# Nanobody substitutions against a monooxygenase

The target was a monooxygenase from the FCB group: MQAQLITYQLKDISQAEYLKQMVEPDAPIIAKVQGLISKTWLTDVAKNTFGGFYLWENKAAMDNFMHSDLVKAVVSRPYVTNVSSVDFEVNERASQITRGIPLMSSAANA

The starting nanobody, numbered sequentially along its chain, was: QVQLQESGGGLVQAGGSLRLSCAASGSISSAKYVGWYRQAPGKQREFVAISIGGSTHYAGSVKGRFTISRDNAKNTVYLQMNSLEPEDTAVYYCNVWRGGVDYWGQGTQVTVSA

Predicted starting complex, target first:
């Protein structure tokens, strides 16, 4: 299991247009990415910093996303700048204790 | 249009180093996505390293050994390859994504002998 923090800054776009042009259309597309467990969307308007915290089934799924046409298109939008990506292996045992793996359910275990 | 030409490949012994260069004939200063890929005989092309805006991302098999960089003034992308292993033997391709299109170089052969 791999965790990833992607951040970026915005230029020459309003918050309303960012939500309409990027967040709203991209969320349902990203939800269908193979091997994605979850994405938490992150916002800090005061620091002009936005992004997501991703959980991936494995590093291969994260790597496939990072060289996908989706990511290529997103990072090339004229209003997206200063993209950063850092990733970590997940301590799954500890993360389960603190409920850091959000897709676990009793039905999935049956 | 962007035309890409790789250079710096060759034969090297395990533990050695190579620096690959990719010269672009068109401007790449606005391209936010550049990368290196490789293809071993009988295998699919695999990702090696990408530069996304101001950040870099590497395949697990090369992380800590390879470094992608770029010099926009020279329209050139680099791959520094250290601590080479026989498993790194492949044709290495430069990639630039711009305007919805992937541009690829013709590739440069890297052969790592035991």
């Amino acid at each position: 299991m791999q965790a990833q923090l992607i951040t970026y800054q915005l230029k020459d776009i309003s918050q309303a247009e960012y939500l309409k042009q990027m967040v709203e259309p991209d969320a349902p597309i990203i939800a269908k990415v193979q091997g994605l467990i979850s994405k938490t969307w992150l916002t800090d308007v005061a620091k002009n910093t936005f992004g997501g915290f991703y959980l991936w089934e494995n590093k291969a799924a994260m790597d496939n996303f990072m060289h996908s046409d989706l990511v290529k298109a997103v990072v090339s939008r004229p209003y997206v700048t200063n993209v950063s990506s850092v990733d970590f292996e997940v301590n799954e045992r500890a993360s389960q204790i603190t409920r850091g793996i959000p897709l676990m359910s009793s039905a999935a275990n049956a | 249009q962007v035309q890409l030409q790789e250079s710096g490949g060759g034969l090297v012994q395990a533990g050695g180093s190579l620096r690959l260069s990719c010269a672009a004939s068109g401007s790449i200063s606005s391209a936010k996505y550049v990368g290196w890929y490789r293809q071993a005989p009988g295998k699919q092309r695999e990702f090696v390293a990408i530069s996304i805006g101001g950040s870099t991302h590497y395949a697990g098999s090369v992380k800590g050994r390879f470094t992608i960089s770029r010099d926009n003034a020279k329209n050139t992308v680099y791959l520094q390859m250290n601590s080479l292993e026989p498993e790194d033997t492949a044709v290495y391709y430069c990639n630039v994504w711009r305007g919805g299109v992937d541009y690829w170089g013709q590739g440069t052969q890297v052969t790592v002998s035991a």

All structures and outcomes here were computed, and none was measured.

## Trial 1: K32Y/I50F/G54L

With K32Y/I50F/G54L, computed binding went down sharply from the start. In the binder's CDR1, Lys32 had lain against target Val75 and Ser76 and hydrogen-bonded to the backbone of Arg77 and Val80. In CDR2, Ile50 had met target Met66, and Gly54 had grazed Val83. The bulkier side chains may have crowded the interface, but the variant could not be placed reliably.

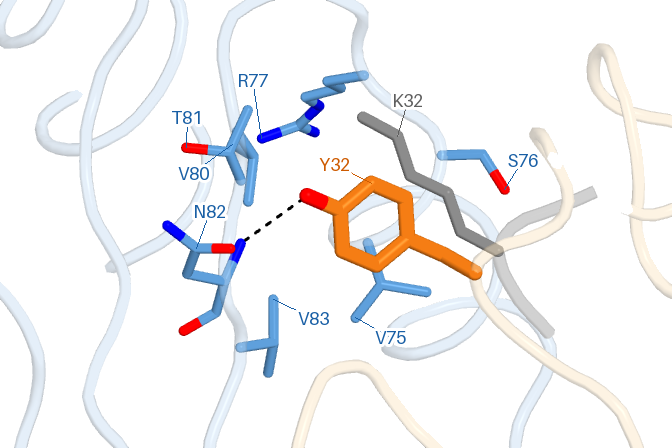
K32Y near target Val75, Ser76, Arg77 and Val80, with the old side chain gray, the new one orange and target residues blue. The close-ups each come from a single predicted structure, whose polar contacts are dashed; the text goes by what most predictions agree on, which may be fewer bonds.

## Trial 2: Y33K/Y58H

Y33K/Y58H scored far below the starting design. Binder Tyr33 had rested on target His67, Lys72 and Val75, while binder Tyr58 had made a backbone hydrogen bond to target Lys59. Placing a positive charge near target Lys72 could have been costly, though no dependable pose emerged to support this.

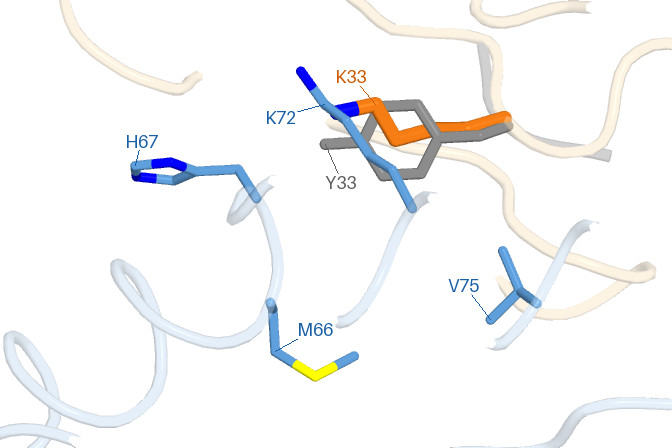
Y33K, laid onto the earlier design's pose, with target Met66, His67, Lys72 and Val75.

## Trial 3: Y33F/I50V/R98L

Y33F/I50V/R98L was predicted to be helpful and became the running best. Binder Phe33 kept the ring contacts with target His67 and Lys72, suggesting that the hydroxyl was dispensable, but lost Val75. The smaller Val50 only brushed target Met66 and His67, while binder Ile52 gained contact with Met66. Position 98, in CDR3, made no lasting contact before or after. These contacts did not clearly explain the gain.

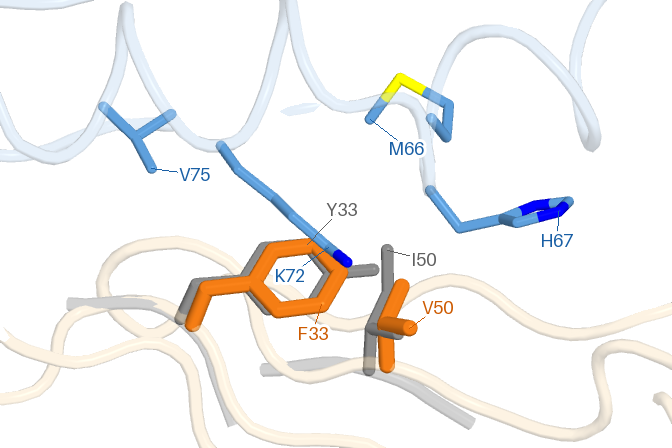
Y33F and I50V with target Met66, His67, Lys72 and Val75.

## Trial 4: V50L/H57Y

Computed binding went up with V50L/H57Y, and both substitutions were carried forward. Binder Leu50 now sat against target Met66 and His67. Like the histidine before it, binder Tyr57 contacted target Met62 and Met66 and hydrogen-bonded to Asp63, but it also lay against Asp63. Fuller coverage of this helix apparently outweighed losing binder Ile52's contact with target Met66 and the hydrogen bonds from binder Ser55 and Tyr58.

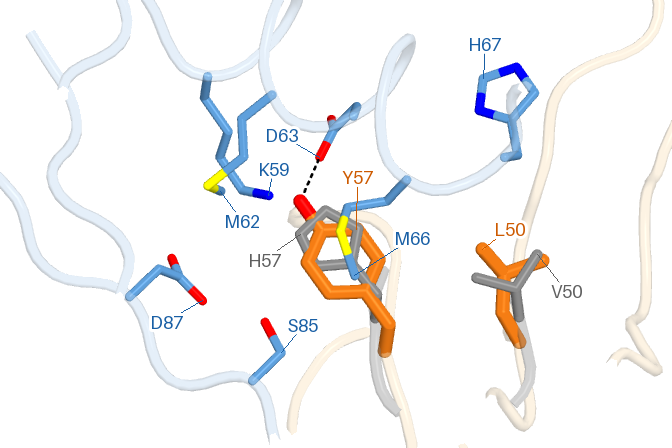
H57Y and V50L with target Met62, Asp63, Met66 and His67.

## Trial 5: L50I/Y57N/G99S

L50I/Y57N/G99S scored far below the running best. Binder Ile50 preserved leucine's contacts, and position 99 still had no stable partner. The short Asn57 retained target Met66 but gave up Met62 and Asp63, making it the likeliest cause. The contacts lost in trial 4 returned, while binder Gly53 lost its backbone hydrogen bond with target Val83.

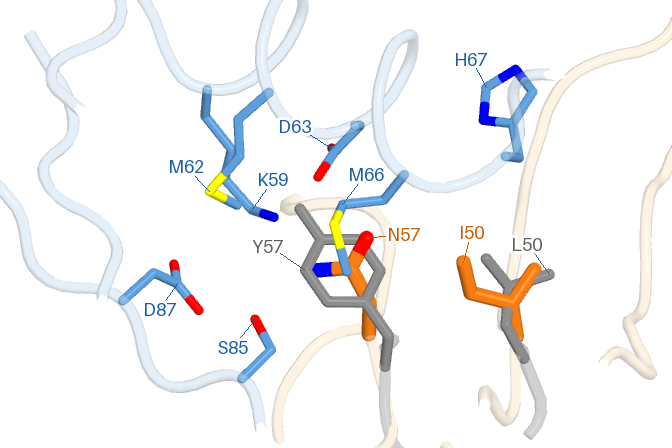
Y57N and L50I with target Met62, Asp63, Met66 and His67.

## Trial 6: G53D/Y57K

G53D/Y57K was predicted to be very harmful. Binder Gly53 had bonded backbone to backbone with target Val83, a close approach that may leave little room for aspartate. Binder Lys57 might in principle have paired with target Asp63, but lacked the ring that had covered Met62 and Met66. The variant's placement was too uncertain to check either idea.

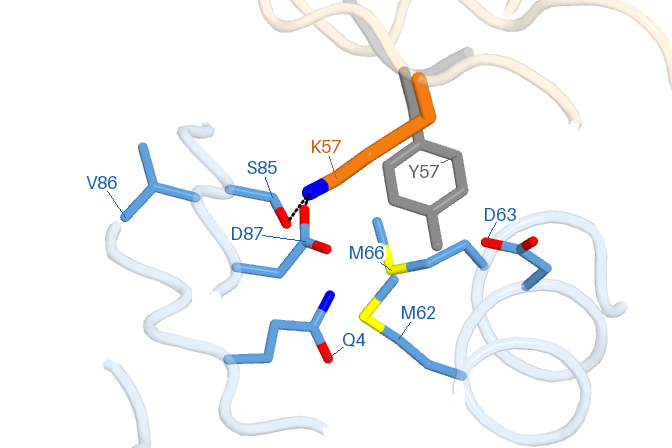
Y57K with target Met62, Asp63 and Met66.

## Trial 7: A31V/S55F

A31V/S55F scored above the running best and replaced it. Binder Ser55 had only skimmed target Val83, Ser84 and Ser85, whereas Phe55 lay against them and reached Met66. Binder Gly53 lost its hydrogen bond, and position 31 had no consistent contact in either form. A hydrophobic ring spanning the target's helix and strand plausibly drove the gain, although it was not tested alone.

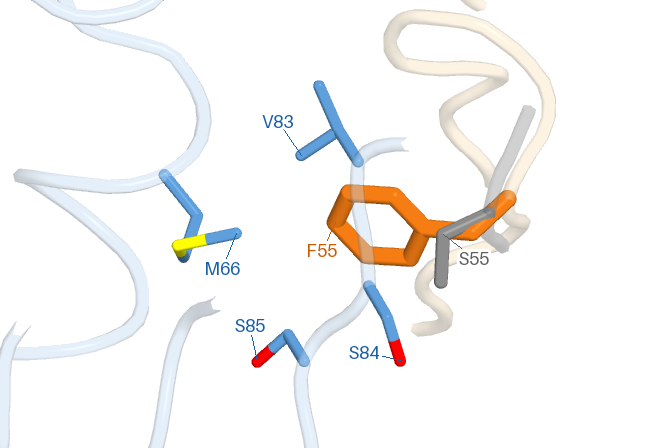
S55F with target Met66, Val83, Ser84 and Ser85.

## Trial 8: F55N/W97F

Computed binding went down steeply with F55N/W97F. The small, polar Asn55 retained only target Ser84. In CDR3, Phe97 met the same target residues as tryptophan: Lys72, Ala73 and Ser76. Binder Ile52 gained contact with target Val83, and binder Asp102 with target Lys72. The lost contacts pointed to position 55, though the smaller ring at 97 may have contributed.

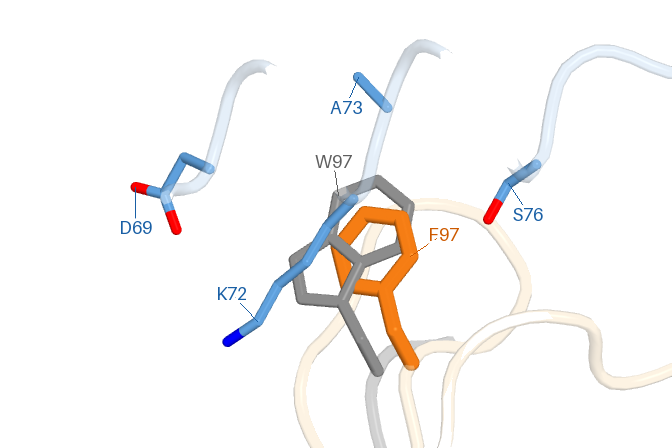
W97F with target Asp69, Lys72, Ala73 and Ser76.

## Trial 9: F55V/Y58F

F55V/Y58F scored well below the running best. Binder Val55 held target Val83 and Ser84 but missed Met66 and Ser85, while position 58 only grazed target Lys59 with either ring. Hydrophobic character at 55 therefore seemed insufficient without phenylalanine's reach.

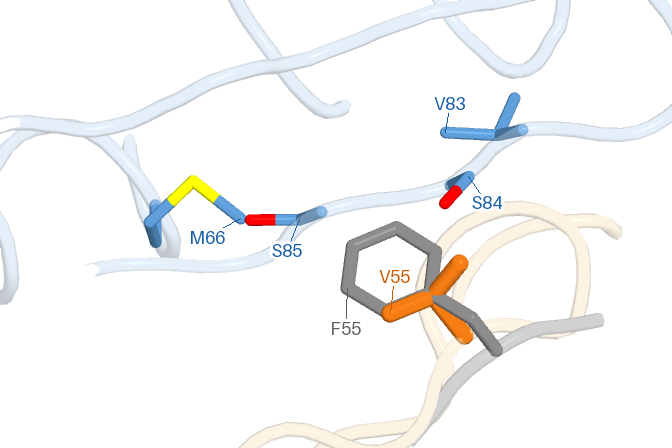
F55V with target Met66, Val83, Ser84 and Ser85.

## Trial 10: I52T/F55Y

I52T/F55Y was predicted to be strongly harmful. Binder Ile52 had leaned on target Met66 and Val75, and Phe55 had shared Met66. Each substitution introduced a hydroxyl, which is costly to bury without a hydrogen-bond partner. With no trustworthy model of the complex, that explanation remained tentative.

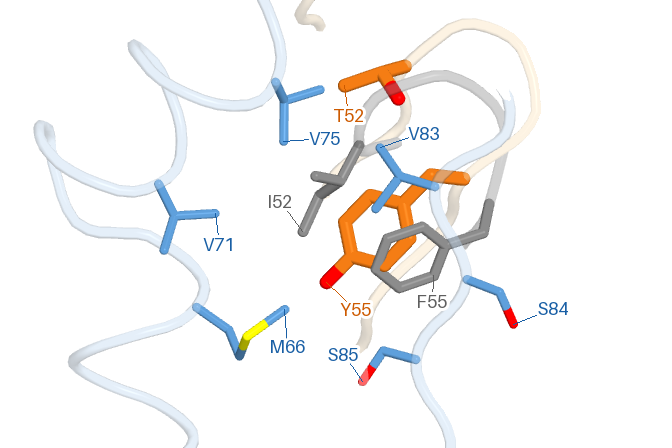
F55Y and I52T with target Met66, Val75, Val83, Ser84 and Ser85.

## Trial 11: F33I/Y57T

With F33I/Y57T, computed binding went far down. Binder Phe33 had covered target His67 and Lys72, and Tyr57 had covered Met62, Asp63 and Met66. Shorter, branched side chains probably could not replace those flat surfaces, though the variant found no convincing pose.

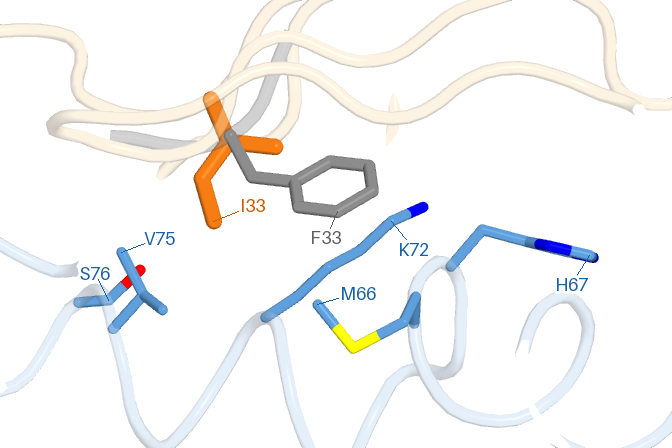
F33I with target Met66, His67, Lys72 and Val75.

## Trial 12: F33L/G53S/Y57W

F33L/G53S/Y57W scored far below the running best. Binder Trp57 kept tyrosine's contacts, including the hydrogen bond. Leu33, however, held target Lys72 without His67, and Ser53 lost glycine's light touch on target Val75 and Val83. Binder Lys32, Phe47 and Leu50 also let go of target Val75, Asp63 and His67, respectively, suggesting a general loosening to which any of the substitutions could have contributed.

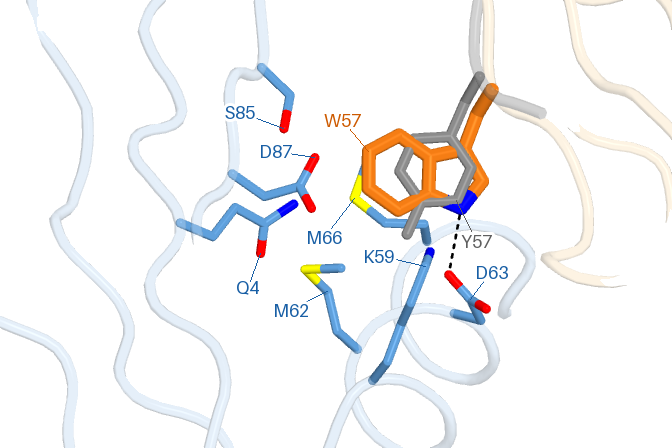
Y57W with target Met62, Asp63 and Met66.

## Trial 13: K32R/F33M/Y57L

K32R/F33M/Y57L was predicted to do major harm. Arginine preserved the binder's charge beside target Val75 and Ser76, but with a broader tip. Met33 and Leu57 removed the binder's rings from the helical surface, and leucine could not hydrogen-bond to target Asp63. No reliable pose was available to separate these effects.

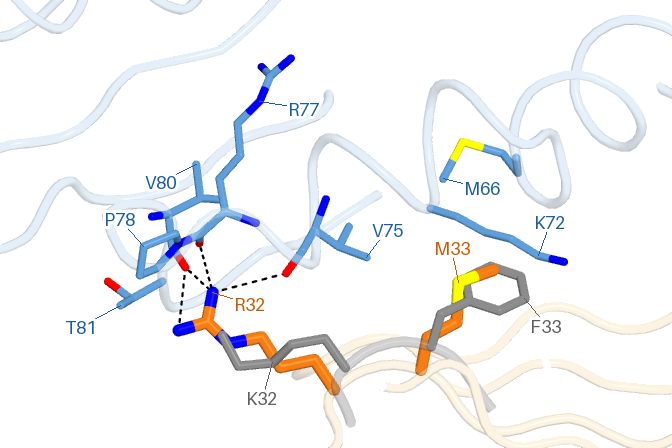
K32R and F33M with target Met66, Lys72, Val75 and Arg77.

## Trial 14: L50V/D102Y

Computed binding went down heavily with L50V/D102Y, and the binder's placement became uncertain. Binder Asp102 had formed a salt bridge with target Lys72, despite lying near the like-charged Asp69. Tyrosine removed that charge, while Val50 shortened the side chain facing target Met66 and His67. Valine had been tolerated in trial 3, which cast suspicion on D102Y, although the surrounding residues had since changed.

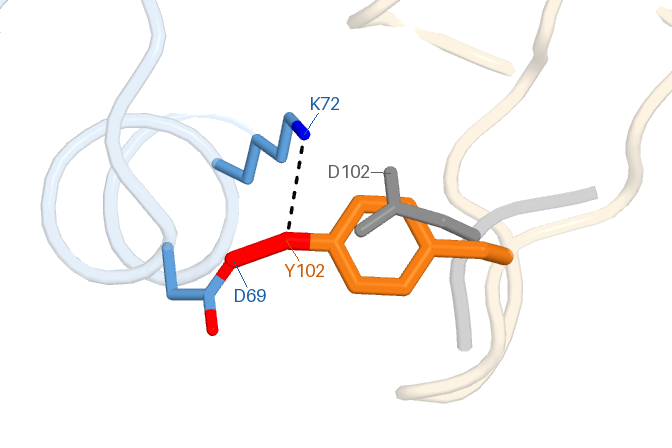
D102Y with target Asp69 and Lys72.

## Trial 15: K32I/G53S

K32I/G53S scored far below the running best. Binder Ile32 kept target Val75 but lost Ser76, perhaps for want of lysine's length. Ser53 again made no lasting contact where glycine had brushed the target. Framework Tyr37 gained contact with target His67, which evidently did not compensate.

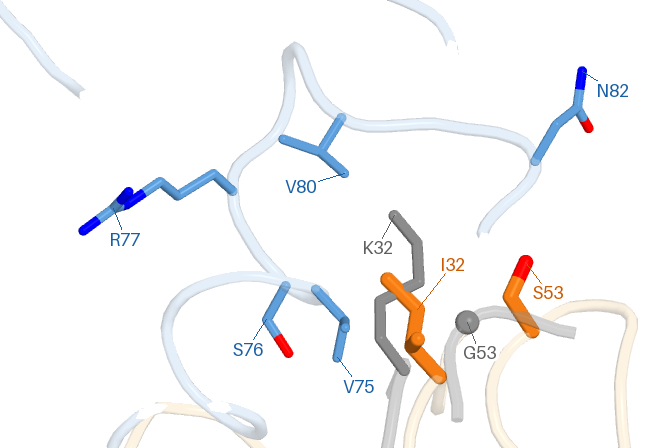
K32I and G53S with target Val75, Ser76, Arg77 and Val80.

## Trial 16: F55L/Y57F

F55L/Y57F was predicted to be highly harmful. Binder Leu55 lacked the ring that had spanned target Met66 and Ser85, and Phe57 lacked the hydroxyl able to bond with target Asp63. Either loss might have mattered, but the modelled pose was too doubtful to tell.

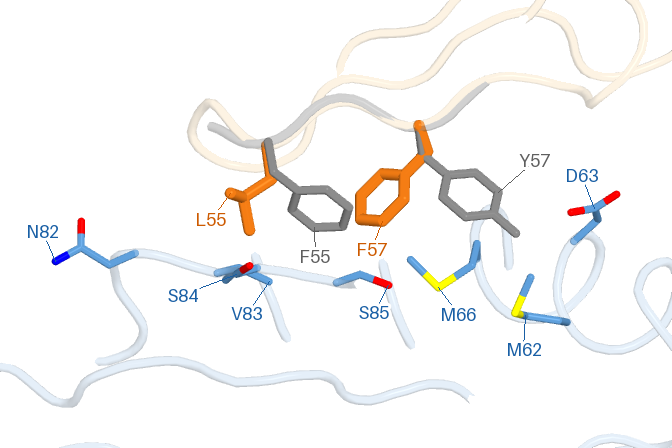
Y57F and F55L, laid onto the earlier design's pose, with target Met62, Asp63, Met66, Val83 and Ser85.

## What this target wants from a binder

The best design came from trial 7 and carried A31V/Y33F/I50L/S55F/H57Y/R98L. It scored far above the start, with a confidently predicted interface.

Its sequence was: QVQLQESGGGLVQAGGSLRLSCAASGSISSVKFVGWYRQAPGKQREFVALSIGGFTYYAGSVKGRFTISRDNAKNTVYLQMNSLEPEDTAVYYCNVWLGGVDYWGQGTQVTVSA

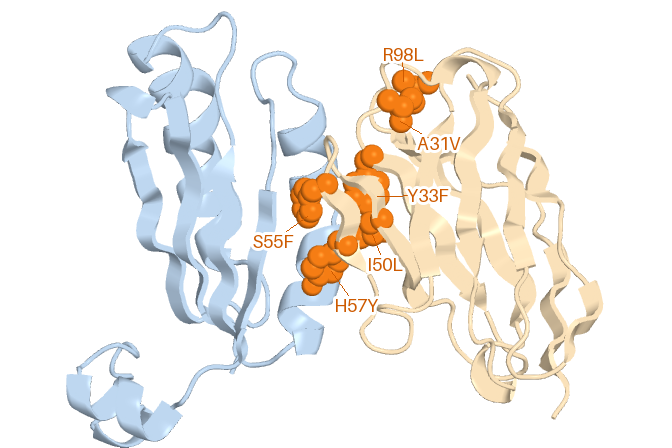
The whole final complex, with the target pale blue, the binder pale orange and side chains that differ from the start as orange spheres.

The predictions favored hydrophobic CDR2 side chains around target Met66: Leu50 also reaching His67, Ile52 reaching Val75, and Phe55 extending to Val83, Ser84 and Ser85. At binder position 57 they favored tyrosine, whose ring covered target Met62 and Met66 and whose hydroxyl could bond with Asp63.

Elsewhere, the preferred binder had aromatic Phe33, Phe47 and Trp97 against the target's helices, a long Lys32 beside target Val75 and Ser76, and an acidic Asp102 paired with target Lys72. Binder Val31 and Leu98 had no evident interface role.

The predictions argued against replacing the rings at binder positions 33, 55 and 57 with non-aromatic side chains, adding hydroxyls near target Met66 through positions 52 and 55, or giving up Gly53. Because substitutions always came in groups, each of these preferences remained an inference.